The target is a thioesterase from Rhodospirillales.

Target sequence: MTHTAKPDLKNPAVYPHWCRETLRYCDTDQQGHINNVAFSVFCETGRTQFLLEPDRPLTPPGTFMVIARLVLDFIGEIHWPGEVRIGTGVTGIGRSSFHLGQGVFVGDRCVAIADSVLVLADQQTRRSTPLPDDLRARVEAMMITVPA

Starting minibinder sequence: SLYANAPGLRPIPGENPFAEKADDKDEAIEKIAKAAKKGDADKAFDIYEDEFFDGGLALSEKEFEKIAKILTEALIEKNKDRPVLVVFFFAPI

Backbone model:
């Protein structure tokens, strides 16, 4: 497993990739705060927009990607209306897996961070399988940078 | 394995040349447990990832349940002072 130096995921400057989501009123609780379930959806949007390209399958035929571990830290509240930004980057790469770091921001204020482990698996054997060179190169290109 | 229980092939008790694969798996599980007990949930998961995702060691369903419990308890303890944690584990088949 190859890891970067431990990046500060609360620092928006570390992320090579960003997307935005407009907050939805239906995601609010009775106090007007965005409920915790929505935070995981923001992270999923960040991961899918980071990993998926139109007309370019992420995984080779006969394989699929799974999340082996997700850790999501809730740091601050989000109040409707408004938008969030989701930063995503790679924090480590193994033989069959890679790690993503994410941050959810209102403006520059970090409201959540996430650490995900994704594994490539073979559909028939249901075991992990090595990242093909093309996928490995795509993941490596998205490594989080640690500011000096 | 059935090979580990072959009476005519076992040497002195505690020395079994055919138990290496089972011994390697037990050592990996023990290393995971030791890292978890020291509070290093990330290292415990890294060992699990290296040995069972990238390595050749397979798990029975019972062994996976044991490891998943160890890893989950370590993550809960590491994060006991912080809000809500979501954890997923991939079981090698």
């Amino acid at each position: 497993m190859t890891h970067t130096a431990k990046p500060d995921l609360k620092n928006p400057a570390v992320y090579p990739h960003w997307c935005r989501e407009t907050l939805r009123y239906c995601d609010t609780d009775q106090q007007g705060h965005i409920n915790n379930v929505a935070f995981s959806v923001f992270c999923e949007t960040g991961r899918t927009q980071f990993l998926l390209e139109p007309d370019r399958p992420l995984t080779p035929p006969g394989t699929f990607m799974v999340i082996a571990r997700l850790v999501l830290d809730f740091i601050g509240e989000i109040h409707w209306p408004g938008e969030v930004r989701i930063g995503t980057g790679v924090t480590g790469i193994g033989r069959s897996s890679f790690h993503l770091g994410q941050g959810v921001f209102v403006g520059d204020r970090c409201v959540a961070i996430a650490d995900s482990v994704l594994v490539l698996a073979d559909q028939q054997t249901r075991r992990s399988t090595p990242l093909p060179d093309d996928l490995r190169a795509r993941v490596e290109a998205m490594m989080i940078t640690v500011p000096a | 394995s059935l090979y580990a229980n072959a009476p005519g092939l076992r040497p002195i008790p505690g020395e079994n040349p055919f138990a290496e694969k089972a011994d390697d798996k037990d050592e990996a599980i023990e290393k995971i447990a030791k890292a978890a007990k020291k509070g290093d949930a990330d290292k415990a998961f890294d060992i699990y990832e290296d040995e069972f995702f990238d390595g050749g060691l397979a798990l029975s369903e019972k062994e996976f349940e044991k490891i998943a419990k160890i890893l989950t308890e370590a993550l809960i303890e590491k994060n006991k002072d912080r809000p809500v944690l979501v954890v997923f584990f991939f079981a090698p088949i």

All structures and changes in binding described here are computed predictions, not laboratory measurements.

## Step 1: E49N

Binder E49, in helix 2, has no assignable contacts because the starting design cannot be placed reliably on the target. E49N is disfavored by the calculation and is dropped. The variant's placement is also uncertain, so contacts cannot explain the result.

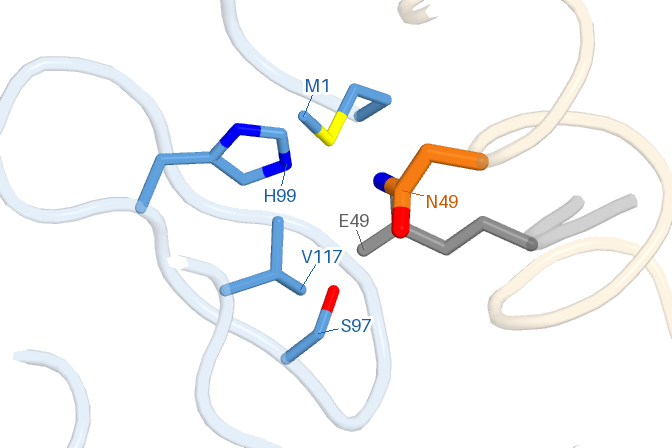
E49N, with the old side chain in gray, the new one in orange, and target M1, S97, H99 and V117 in blue. The close-ups each come from a single predicted structure, whose polar contacts are dashed; a bond that most other predictions lack is treated as absent in the text.

## Step 2: F88W

F88W enlarges an aromatic residue in the binder's strand whose partners are likewise unknown. Predicted binding is about the same, and the starting sequence remains the working design. The tryptophan rests against target R69, apparently without net benefit.

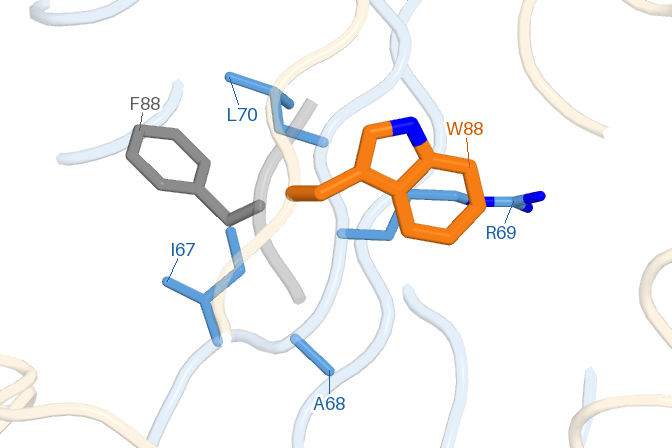
F88W with target I67, A68, R69 and L70.

## Step 3: V86I

V86I adds a methyl group to another binder strand residue with no reliable contacts. The mutation is predicted to improve binding and enters the working design. I86 packs against target V71, and the extra nonpolar bulk may help seat the binder's strand beside the target's.

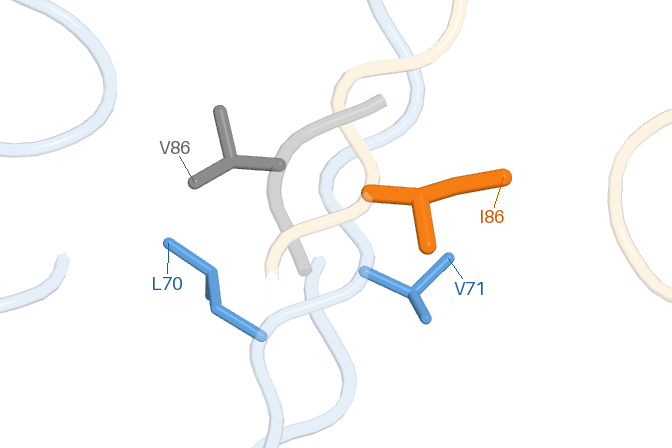
V86I with target L70 and V71.

## Step 4: P17F

Binder P17 lies in a loop and makes no consistent contact with the target. P17F is computed to be unfavorable, so proline stays. The variant can no longer be placed with confidence, leaving it unclear why the ring does not suit this background.

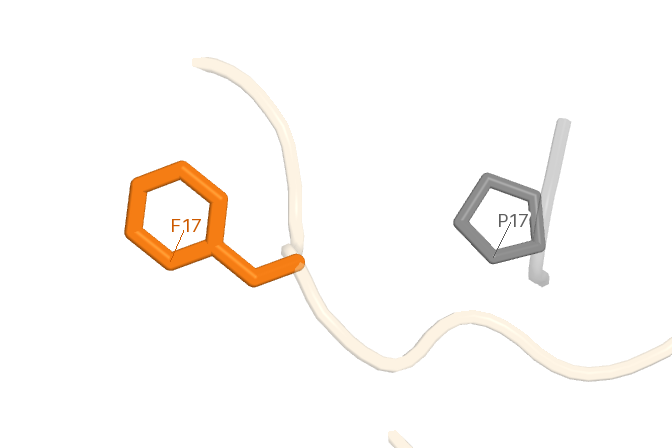
P17F, with the variant laid onto the earlier design's pose and no target residue close enough to draw.

## Step 5: F45E

Binder F45, in helix 2, lies against target R69, H99 and V117. The calculation favors F45E, which is carried forward. E45 forms a salt bridge with R69, suggesting that a well-placed carboxylate suits this arginine better than a ring does. Binder E49 and F53 also gain packing against target V117, while E49 loses a hydrogen bond to target S97.

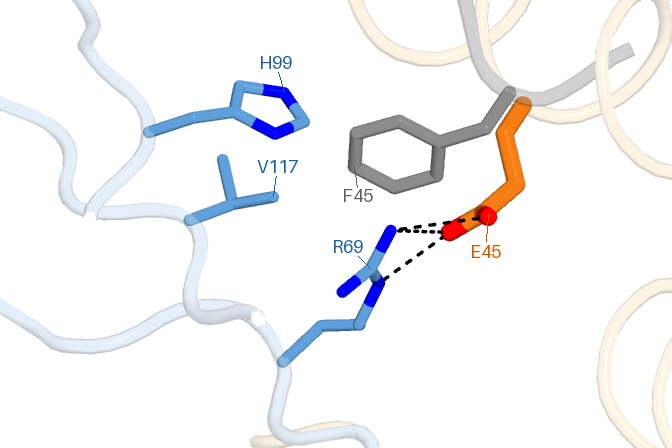
F45E with target R69, H99 and V117.

## Step 6: D54S

In the same helix, binder D54 rests on target loop residues G94 and R95 and hydrogen bonds to the backbone of R95 and S96. D54S is predicted to impair binding and is set aside. Serine only grazes R95 and S96, and binder A91 loses contact with target V66. The longer, charged aspartate probably engages the loop's backbone amides better.

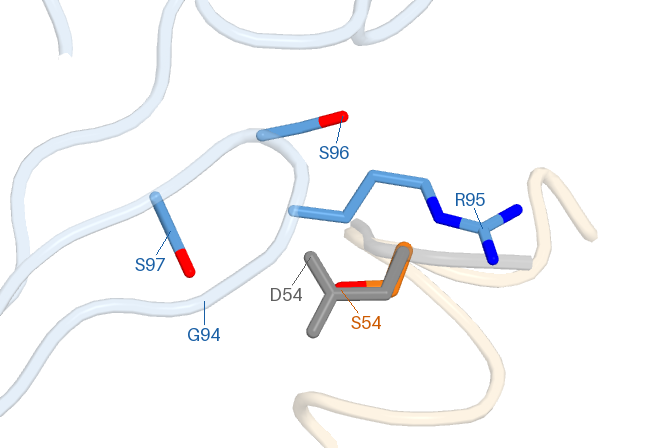
D54S with target G94, R95, S96 and S97.

## Step 7: V84G

V84G removes a binder strand side chain that touches target D73. It is strongly disfavored by the calculation, and valine stays. The variant has no reliable placement. Glycine may both forfeit the packing and loosen a strand that beta-branched valine supports.

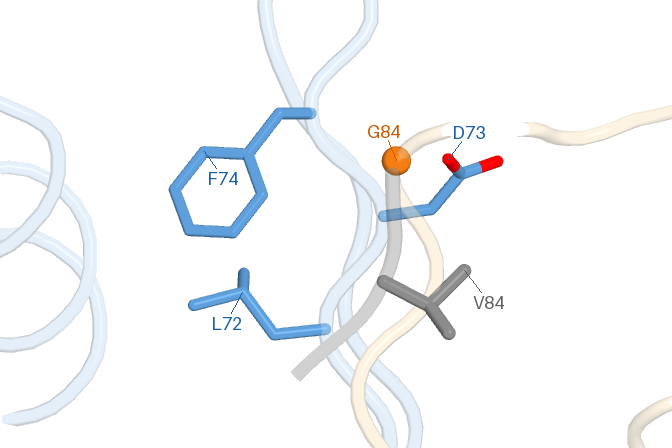
V84G with target L72, D73 and F74.

## Step 8: F53N

Binder F53, in helix 2, sits among target A68, S97, V117 and V119, with its backbone hydrogen bonded to S96 and S128. F53N is computed to be unfavorable and is not kept. Of those partners, asparagine retains only V119 and S128. Binder E49 also loses target V117, although binder D54 gains a hydrogen bond to the backbone of target S97. A small amide is probably poor cover for this largely nonpolar patch.

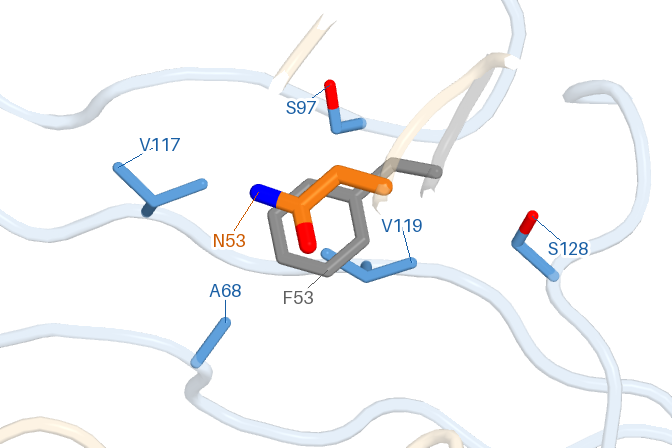
F53N with target A68, S97, V117, V119 and S128.

## Step 9: F89A

Just past the binder's strand, F89 contacts target I67, A68 and R69 and shares a backbone hydrogen bond with A68. F89A leaves predicted binding essentially unchanged and is not adopted. Alanine loses the packing but keeps the hydrogen bond. Binder E45 gains packing on target R69, binder F90 replaces A91 against target V66, and A91 pairs with the backbone of target I67. These gains may offset the missing ring.

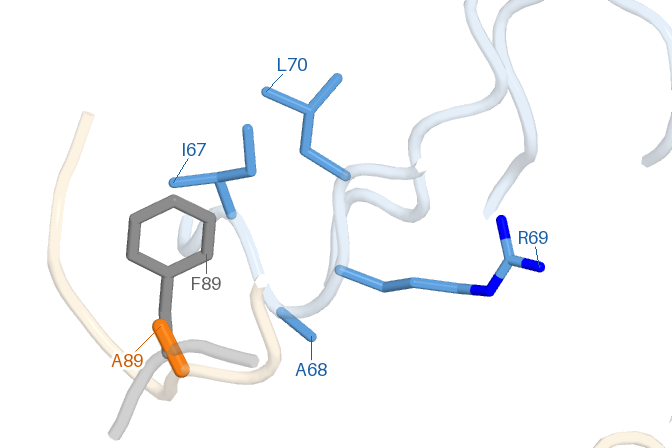
F89A with target I67, A68, R69 and L70.

## Step 10: E45D

E45D shortens the binder side chain that forms a salt bridge with target R69. It is predicted to impair binding severely, so the working design keeps glutamate. D45 still makes the bridge, but the binder shifts: its E49 leaves target V117 and also pairs with R69, and its A91 loses target V66. Reach seems to matter here as well as charge.

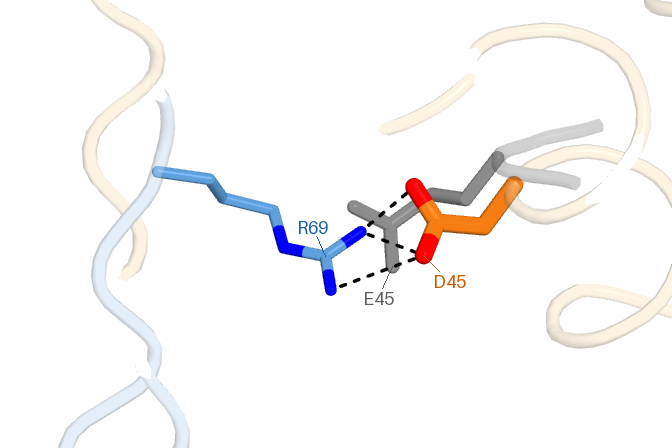
E45D with target R69.

## Step 11: L85V

Binder strand residue L85 touches target L72 and F74 and pairs with the backbone of L72. The calculation disfavors L85V, which is discarded. Valine keeps the backbone bond and the F74 contact but no longer packs against L72, probably because it is too short. New contacts from binder D50 to target M1 and binder I93 to target R127 apparently do not compensate.

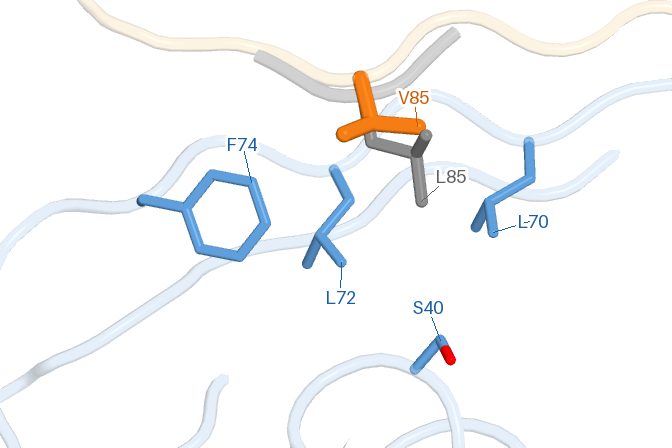
L85V with target S40, L70, L72 and F74.

## Step 12: P17F

Binder P17 still lacks a steady partner in the working design, which now includes F45E. Here P17F is computed to be favorable and is retained. The binder shifts, and F17 meets target F64. Binder N16 gains a backbone hydrogen bond to target R126, binder D23 forms a salt bridge with target R127, and binder F90 replaces A91 against target V66. Only F45E separates this variant from that of step 4, so E45 may permit an arrangement in which the ring is useful.

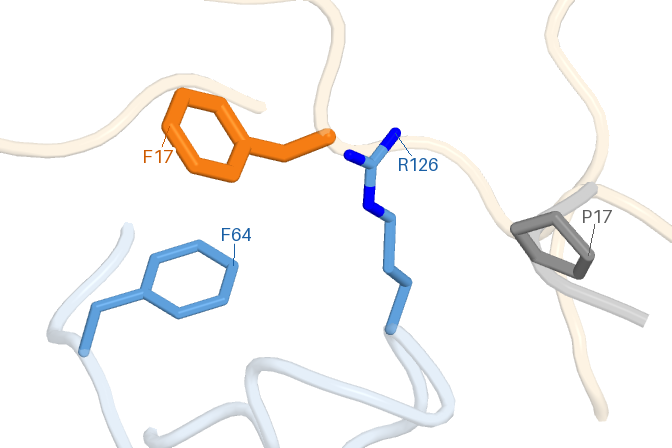
P17F with target F64 and R126, the old binder laid onto the new pose.

## Step 13: F89Q

Binder F89 now lies against target I67, A68, R69 and L70, with its backbone still bonded to A68. F89Q is favored by the calculation and joins the working design. Glutamine keeps that bond and the packing on I67 and A68. Binder F17 gains target Q123 and R126, and binder F90 gains target V119, while binder N16 loses its bond to R126. Since alanine is also tolerated in step 9, the ring seems dispensable, and the benefit may come from better seating elsewhere.

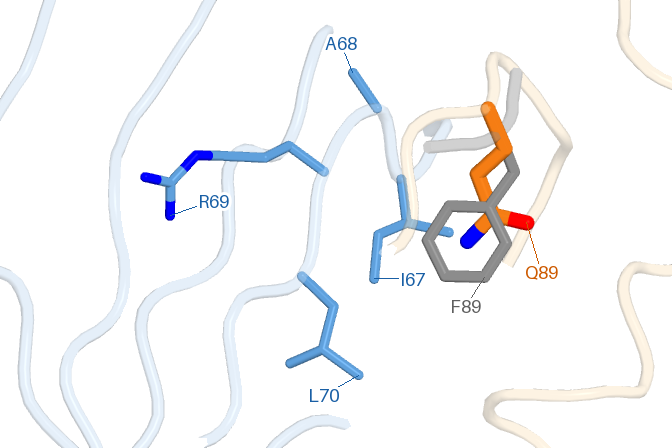
F89Q with target I67, A68, R69 and L70.

## Step 14: F90E

Binder loop residue F90 covers target V66, A68 and V119. F90E is computed to be highly unfavorable and is dropped. The binder's position becomes uncertain, plausibly because a charge is costly to bury against these nonpolar residues.

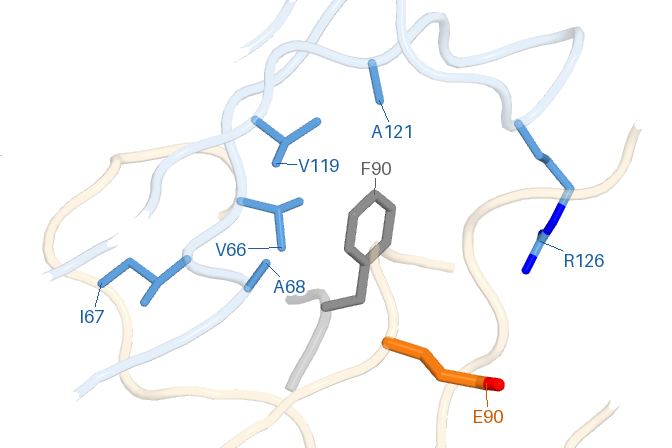
F90E with target V66, I67, A68, V119, A121 and R126.

## Step 15: F17D

Binder F17 contacts target F64, A121, Q123 and R126. F17D is predicted to impair binding greatly, so phenylalanine stays. Aspartate merely brushes target R127, and binder F18, D23 and F90 lose their respective contacts with target R126, R127 and V119. In this background the ring probably anchors the loop.

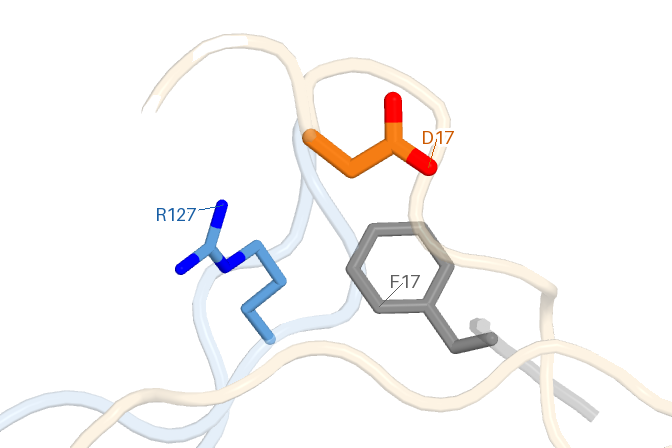
F17D with target R127, the old binder laid onto the new pose.

## Step 16: E63T

Binder E63, in helix 3, has no persistent target contact. E63T is computed to be roughly neutral, and the working design is unchanged. Threonine finds no steady partner either, which likely explains the lack of effect.

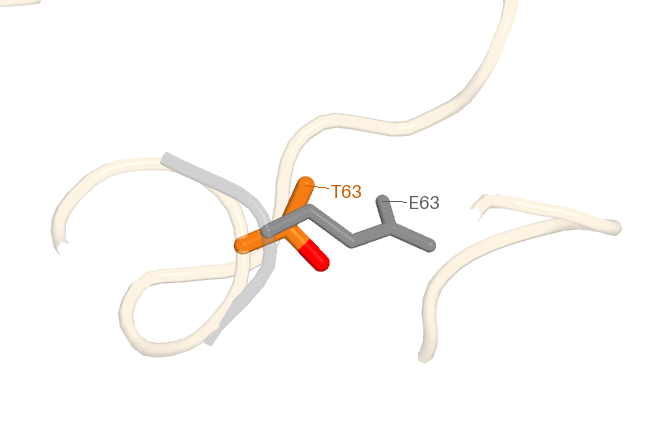
E63T, with no target residue close enough to draw.

## What the predictions favor

The best design carries P17F/F45E/V86I/F89Q. It is strongly favored over the start by the calculation, and its interface is predicted with confidence.

Final sequence: SLYANAPGLRPIPGENFFAEKADDKDEAIEKIAKAAKKGDADKAEDIYEDEFFDGGLALSEKEFEKIAKILTEALIEKNKDRPVLIVFQFAPI

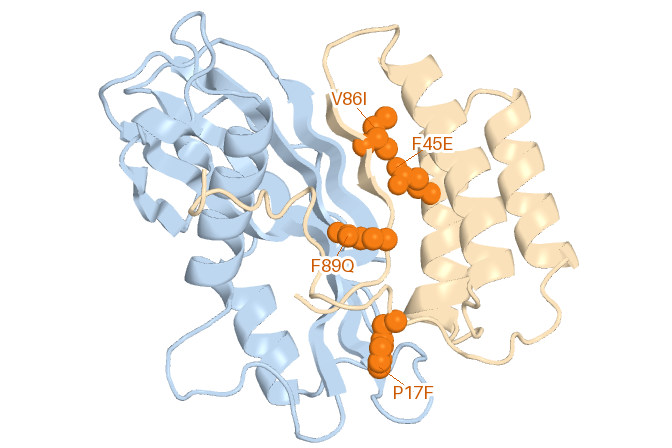
The final complex, with the target in pale blue, the binder in pale orange and the side chains that differ from the start as orange spheres.

The predictions favor a binder that pairs its backbone along target M65 to F74, here through binder residues 83, 85, 87, 89, 91 and 93. Within that binder stretch they prefer valine to glycine at 84, leucine to valine at 85, and isoleucine to valine at 86. Position 89 needs no ring and favors glutamine.

Phenylalanines at binder 53 and 90 cover the nonpolar surface of target V66, A68, V117 and V119. Another at binder 17 meets target F64, but is favored only with F45E present. Among polar contacts, the calculation prefers glutamate at binder 45 for target R69, and aspartate at binder 54 for the backbone of target R95 and S96.

The predictions argue against shortening either acidic side chain, putting glycine at 84, or replacing those three rings with small polar or acidic residues. Tryptophan at binder 88 and threonine at 63 bring no clear computed gain in the backgrounds tried.